# Substitutions in a nanobody directed at an archaeal TIGR00270 family protein

The target was an archaeal TIGR00270 family protein, possibly a single domain of it: MQIIKKITRHLYLIHMRCEVCGNDFPKLIRAEIEGAELMVCPECAKLGKTLRDLPEPASSTHVMKRVSAPRIEEPPELIEDFGTEVKRARERLGLTREELAKKIFEKESLLVRIENNAFEPEEKIIRKLEKVLGIKLTK

The starting binder was a nanobody (VHH) of 113 residues: QVQLQESGGGLVQPGGSLRLSCAASGTTVGDYVMGWYRQAPGKERELVASIFIDGDTKYAESVEGRFTISRDNVKNTLYLQMNSLKPEDTAMYYCRDHLYDSWGQGTQVTVSS

Residues are numbered sequentially along each chain, not by an antibody scheme. Every verdict on binding came from a prediction about a modelled interface, so neither structures nor outcomes were measured.

The site joined two stretches of the target. One contributed helical R92, L93, E99 and K103, along with loop residues G94 and L95. The other ran from helical E130, K131, V132 and L133 into a C-terminal loop containing G134, I135 and K136. Together they offered aliphatic side chains with charged groups around them.

In the starting model, the binder's CDR1 lay against the second stretch, with Y32 on target K131 and V33 on target V132 and L133. The backbones of binder V33 and target K131 shared a hydrogen bond. CDR2 covered much of the first stretch, with binder F52 against target L93, L95 and K103, and binder D54, D56 and K58 forming salt bridges. Each round tested one substitution on the incumbent, the best design up to that point.

## CDR3 and the target's C-terminal loop

Round 1 tested Y100L in CDR3, which was predicted to be tolerated, with no real gain or loss. The binder's tyrosine had rested on target G134 and I135, whereas the shorter leucine made no lasting contact. A contact seen in a model need not contribute much, and this one apparently did not. The starting design remained the incumbent.

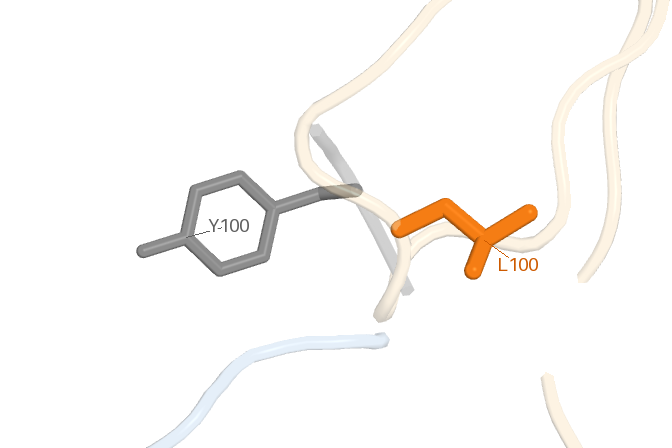
Y100L, with the old binder overlaid on the new pose and no target residue near enough to draw; close-ups show the old side chain in gray, the new in orange and target residues in blue. These views use one predicted model apiece and draw its polar contacts as dashes; some don't hold up in repeat predictions, and the text doesn't count them.

In round 2, H98F, also in CDR3, was predicted to be advantageous. Histidine had only grazed target G134 and I135, but phenylalanine settled against target R92, L93 and G134, spanning both stretches of the site. Elsewhere, binder V33 gained contact with target L93 and binder L99 with target I135, while binder K58 stopped packing against target G94. A nonpolar ring probably suited this spot because it could cover leucine and the aliphatic stem of arginine without burying polar atoms of its own. The H98F design became the incumbent.

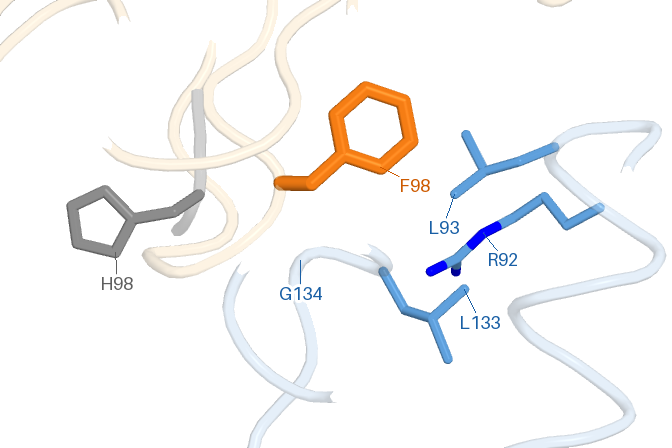
H98F with target R92, L93, L133 and G134, the old binder overlaid on the new pose.

## CDR2 and CDR1 across the helices

Round 3 made F52D in CDR2, and the prediction was that it would be severely damaging. The binder's phenylalanine had been lying against target L93, L95, K103 and V132. With aspartate there, the nanobody adopted a different pose, in which D52 formed a salt bridge with target K124. A short, charged side chain is expensive to bury among leucines and a valine, which likely disfavored the original arrangement. The new ion pair did not make up for it, and F52 stayed.

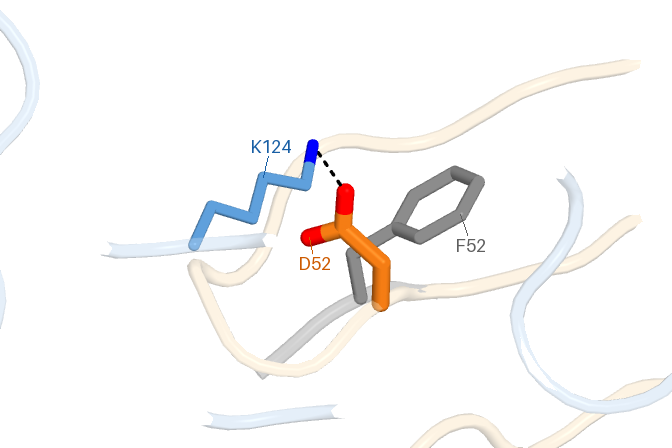
F52D with target K124, the old binder overlaid on the new pose.

Y32W, the CDR1 substitution of round 4, was predicted to be damaging. Tyrosine had packed against target K131, and tryptophan kept that contact while also reaching target E130. The contacts alone did not explain the decline, although the bulkier ring may have fitted less comfortably against these charged residues. The substitution was discarded.

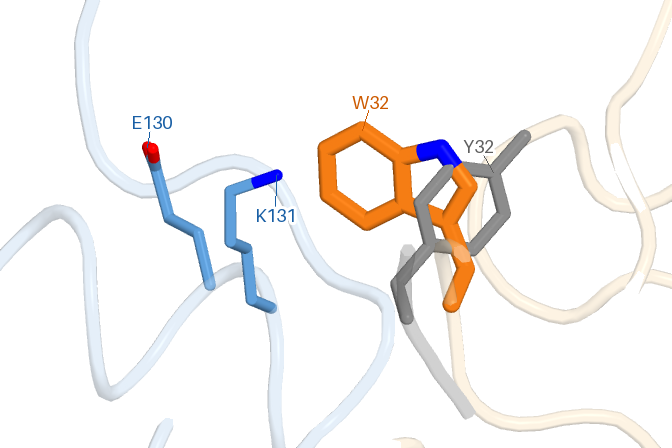
Y32W beside target E130 and K131.

Round 5 moved one position along CDR1 to V33G, predicted to be highly damaging. The binder's valine had touched target L93, V132 and L133 while its backbone hydrogen-bonded to target K131. The glycine variant could not be placed on the target with confidence, so no new contacts could be read. Glycine removes the nonpolar side chain and loosens the backbone, and either effect could have contributed. The incumbent kept V33.

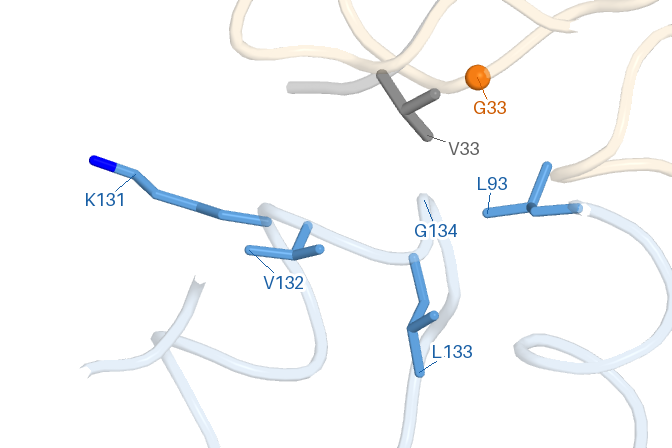
V33G with target L93, K131, V132, L133 and G134.

For T28N in round 6, the predicted effect was neutral. Neither threonine nor asparagine at this CDR1 position held a persistent contact with the target. Exchanging small polar residues outside the interface would be expected to matter little, and the incumbent was unchanged.

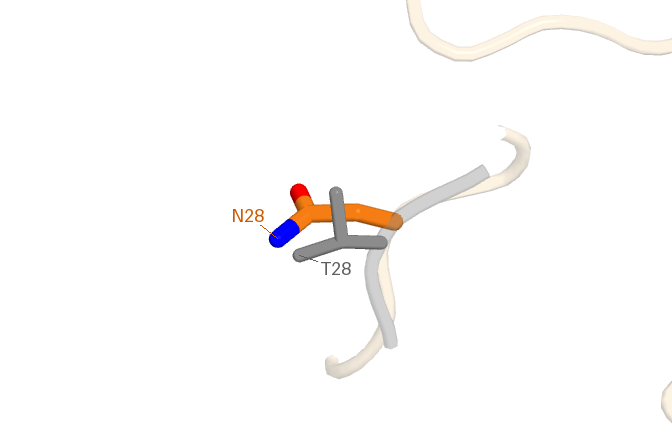
T28N, with no target residue near enough to draw.

Round 7 returned to CDR2 with F52W, which was predicted to be strongly damaging. Where phenylalanine had fitted against target L93, L95, K103 and V132, tryptophan left the complex without a reliable pose. Being aromatic was therefore not sufficient. Taken with the aspartate result, this suggested a nonpolar space with a size limit, too tight for the fused rings of an indole. Phenylalanine was retained.

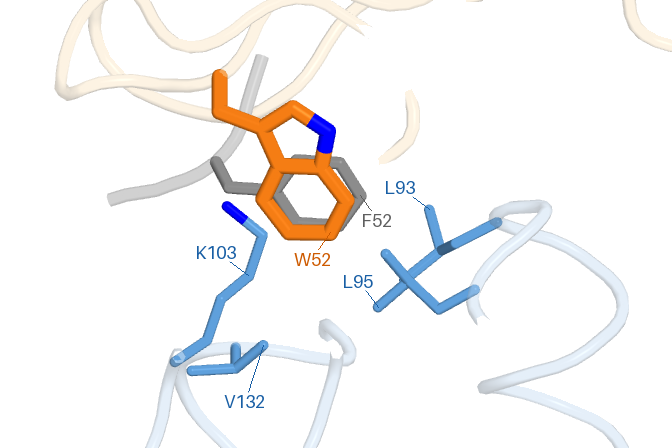
F52W with target L93, L95, K103 and V132.

## Around target L93 and the E130 to K136 stretch

L99Y, tested in CDR3 in round 8, was predicted to be advantageous. The binder's leucine had covered target G134 and I135, and tyrosine held both while extending to target K136. A flat ring can lie close against a glycine-containing loop and along a lysine's methylene groups, which plausibly explained the gain. The design improved even though the backbone hydrogen bond between binder V33 and target K131 disappeared. The incumbent now carried H98F+L99Y.

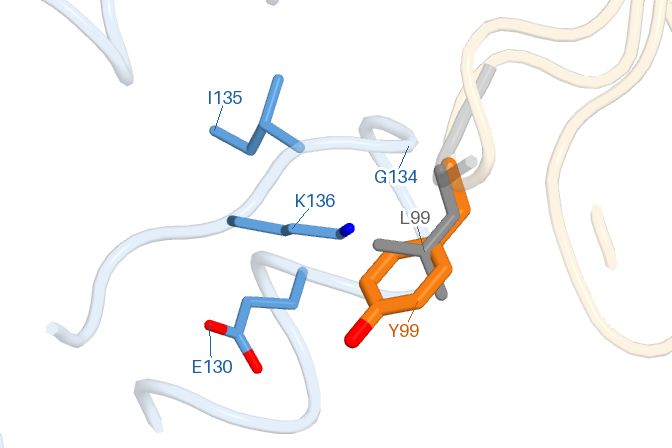
L99Y with target E130, G134, I135 and K136.

Round 9 introduced Y32D in CDR1, with a severely damaging predicted effect. The tyrosine ring had leaned on target K131, and the aspartate variant yielded no trustworthy pose. An acid beside a lysine might look like an easy salt bridge, but a lysine also has a long hydrocarbon stem. The binder seemed to depend on covering that stem with a suitably sized ring, which aspartate could not do. Y32 remained.

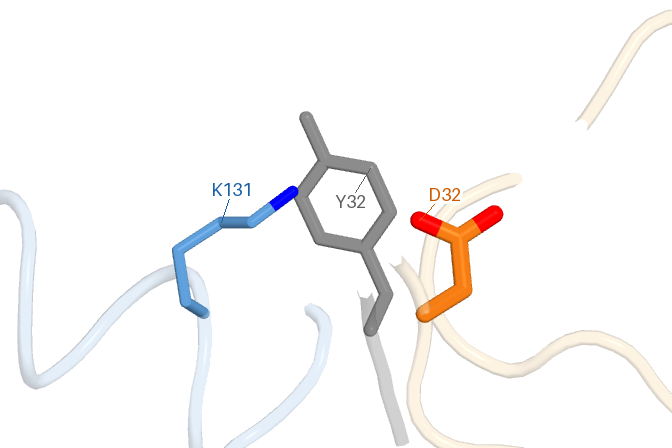
Y32D beside target K131.

In round 10, S50G at the start of CDR2 was predicted to be very damaging. Serine had only brushed target L93, and glycine made no stable contact at all. Binder V33 also lost its packing against target V132. The drop was larger than serine's faint contact would suggest, so glycine may have left a gap or weakened the support for neighboring interface residues. The variant was set aside.

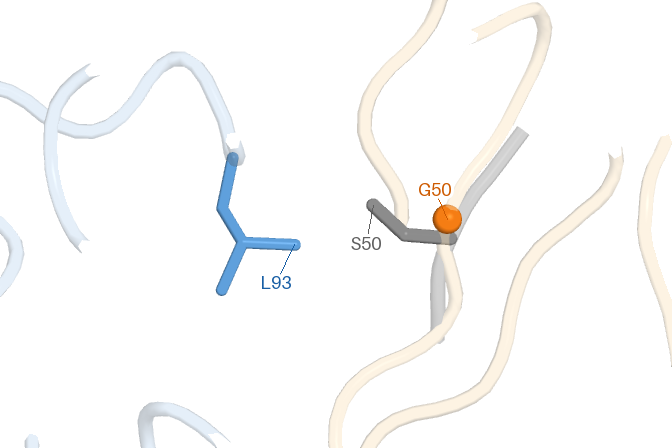
S50G beside target L93.

At the same position, round 11 tried S50W, and this was predicted to be advantageous. In place of serine's glancing touch, tryptophan packed against target L93 and hydrogen-bonded to its backbone. Indole offers both a broad nonpolar face and an NH donor, a good match for a leucine with an accessible carbonyl. Read alongside glycine, the result suggested that position 50 had room that was worth filling.

Other contacts shifted too. Binder V33 recovered its backbone hydrogen bond to target K131, and binder Y99 reached target E130. Meanwhile, binder V33 lost contact with target L93, as did binder F98 with target R92. The gain therefore could not be assigned to any single contact. H98F+L99Y+S50W became the incumbent.

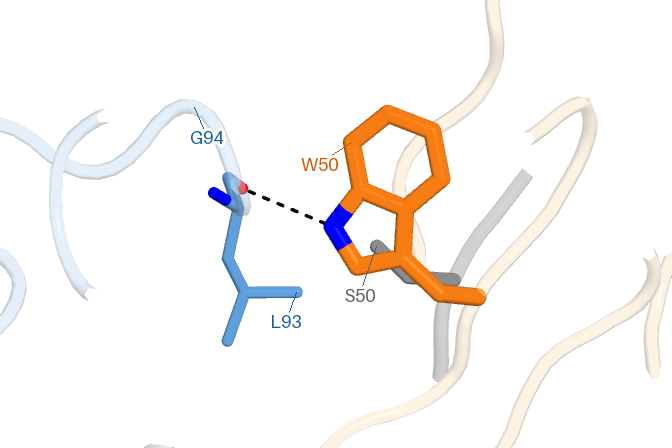
S50W with target L93 and G94.

## CDR1 and CDR2 beside target V132 and K103

Round 12 tested V33Q in CDR1, which was predicted to be heavily damaging. Valine had been packing on target V132 and L133, with its backbone bonded to target K131, and glutamine gave no dependable pose. Its longer side chain ends in a polar amide, probably a poor fit in a close, aliphatic space. The incumbent stood.

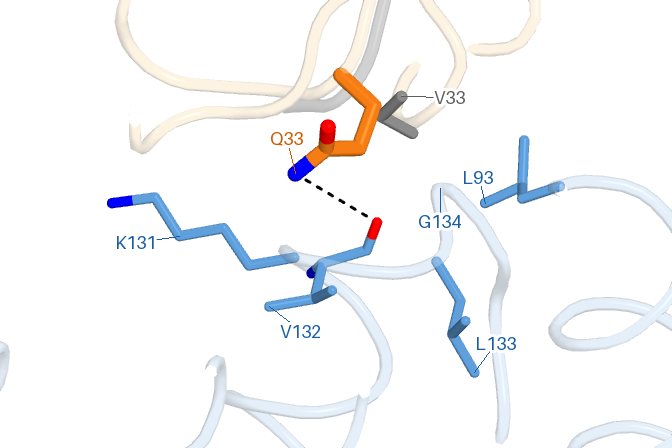
V33Q with target L93, K131, V132, L133 and G134.

V33P followed in round 13 and was predicted to be damaging, though less so than glycine or glutamine. Proline preserved the packing on target V132 and L133 and added target G134, but it has no backbone NH, and valine's hydrogen bond to target K131 was gone. Binder D31 picked up a backbone hydrogen bond to that lysine, while binder I53 lost target V132 and binder Y99 lost target E130. Keeping a compact nonpolar side chain probably limited the harm, but proline was not adopted.

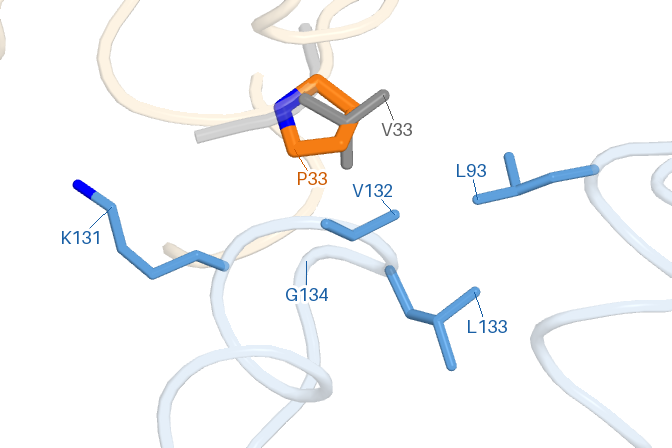
V33P with target L93, K131, V132, L133 and G134.

The prediction for F52G, the CDR2 substitution in round 14, was severely damaging. Removing the ring that lay on target L93, L95 and K103 left no convincing pose. Position 52 had now fared badly with a charged side chain, a larger one and none at all, consistent with a need for nonpolar bulk of about phenylalanine's size. F52 stayed in the incumbent.

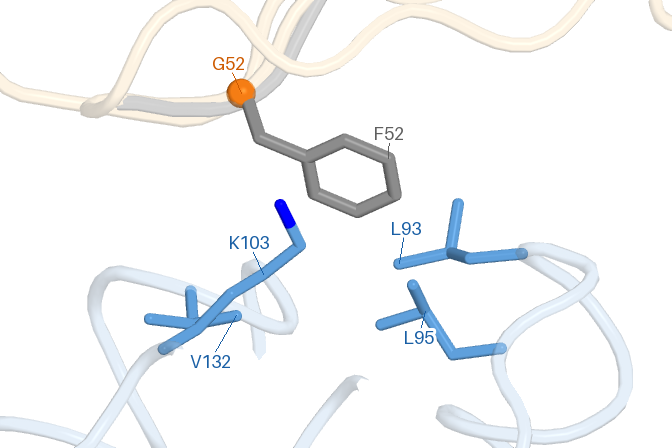
F52G with target L93, L95, K103 and V132, the variant overlaid on the earlier design's pose.

Round 15 made D54E in CDR2, a conservative exchange that was predicted to be damaging. Glutamate kept aspartate's salt bridge to target K103 and added some packing against it. Over in CDR1, however, binder V33 lost both its hydrogen bond to target K131 and its contact with target V132. Accommodating the extra methylene may have nudged the binder away from the other helix. The shorter aspartate was kept.

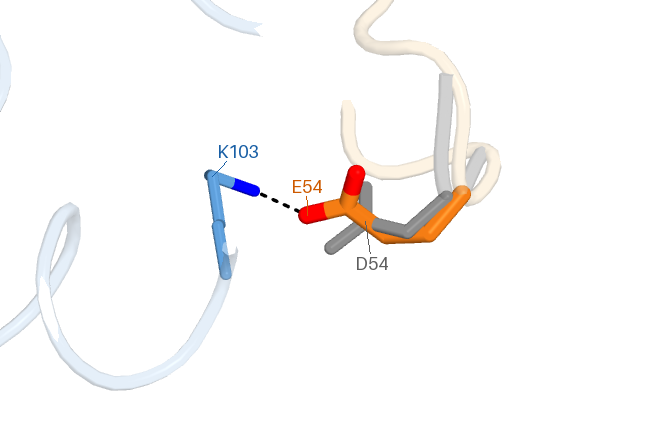
D54E beside target K103.

In round 16, V33A in CDR1 was predicted to be strongly damaging. Alanine retained the backbone hydrogen bond to target K131 but no longer packed on target V132 or L133. This complemented proline, which had kept the packing, lost the bond and suffered less. Across the variants at position 33, compact nonpolar packing appeared to matter most, with the hydrogen bond playing a supporting part. Valine supplied both and remained.

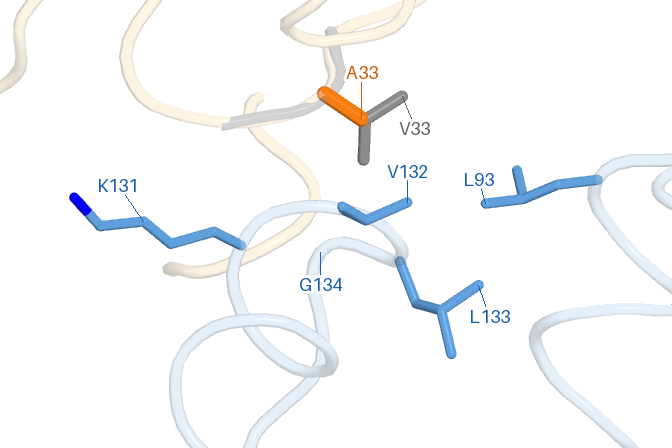
V33A with target L93, K131, V132, L133 and G134.

I53V, tested in CDR2 in round 17, was predicted to be tolerated. Isoleucine had touched target K131 and V132, and valine, one carbon smaller, touched only K131. That extra reach apparently counted for little, in contrast to the packing from binder position 33. With nothing gained, the incumbent kept I53.

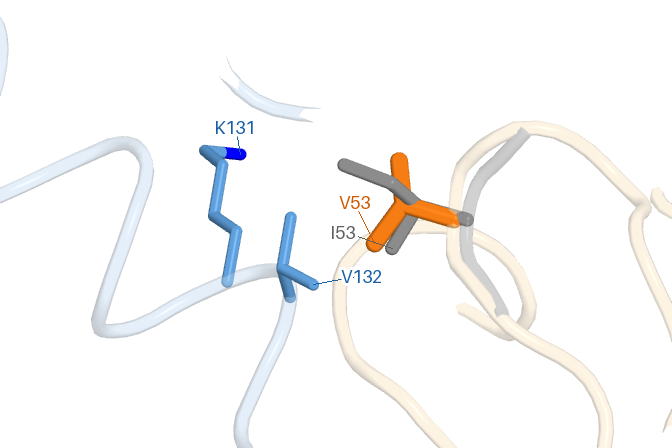
I53V with target K131 and V132.

Round 18 tested Y32F in CDR1, also predicted to be tolerated without improvement. Phenylalanine packed against target K131 as tyrosine had, suggesting that the hydroxyl was dispensable. Given the results for tryptophan and aspartate, a single six-membered ring seemed to be the useful feature. The incumbent was left as it was.

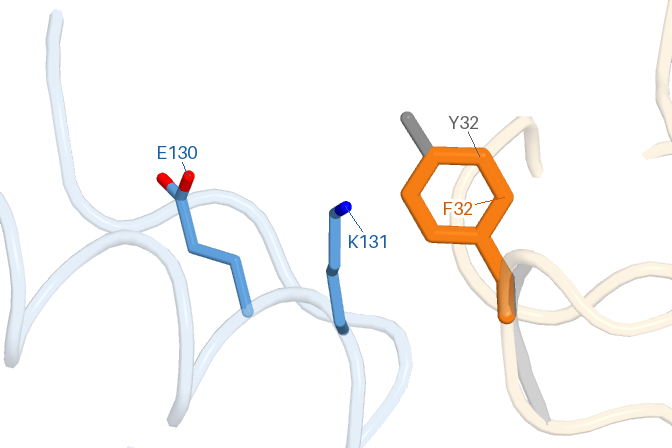
Y32F beside target E130 and K131.

## The interface as a whole

The best design was the one from round 11, carrying S50W+H98F+L99Y. Its interface was modelled with confidence, and its predicted binding was far better than that of the starting nanobody.

Its sequence was: QVQLQESGGGLVQPGGSLRLSCAASGTTVGDYVMGWYRQAPGKERELVAWIFIDGDTKYAESVEGRFTISRDNVKNTLYLQMNSLKPEDTAMYYCRDFYYDSWGQGTQVTVSS

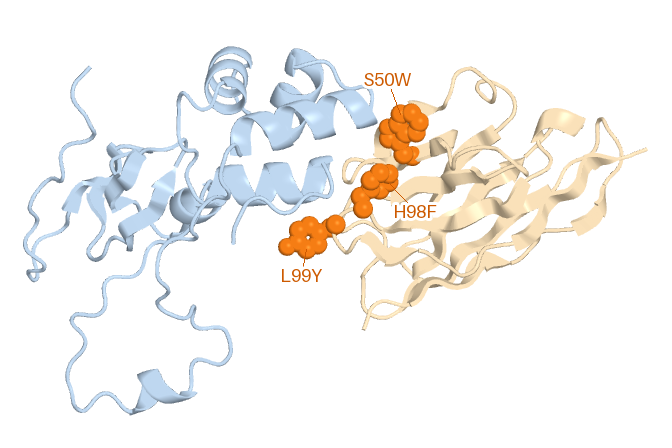
The whole final complex, with the target in pale blue, the binder in pale orange and the side chains that differ from the start as orange spheres.

The predictions favored a binder that covered the target's aliphatic patch with closely fitted nonpolar side chains. Binder position 52 did best with phenylalanine against target L93, L95 and K103, and position 33 with valine against target V132 and L133, its backbone bonded to target K131. Aromatic rings were favored where there appeared to be room: binder W50 on target L93, F98 between target L93 and G134, and Y99 along target E130 and G134 to K136. Binder position 32 suited tyrosine or phenylalanine against target K131.

Charge pairs complemented this packing. Binder D54 and D56 met target K103, with aspartate preferred to glutamate at 54, and binder K58 met target E99. Positions 56 and 58 were not varied, nor was binder R96, whose positive charge sat near target R92. Binder positions 28, 53 and 100 each accepted the one substitution tried.

The predictions argued against removing side-chain bulk at binder positions 33, 50 or 52, and against putting an acid at 32 or 52, or glutamine or proline at 33. They also disfavored tryptophan at 32 and 52, even though it helped at 50. This target appeared to reward a side chain sized to its particular spot more than bulk or added contacts as such.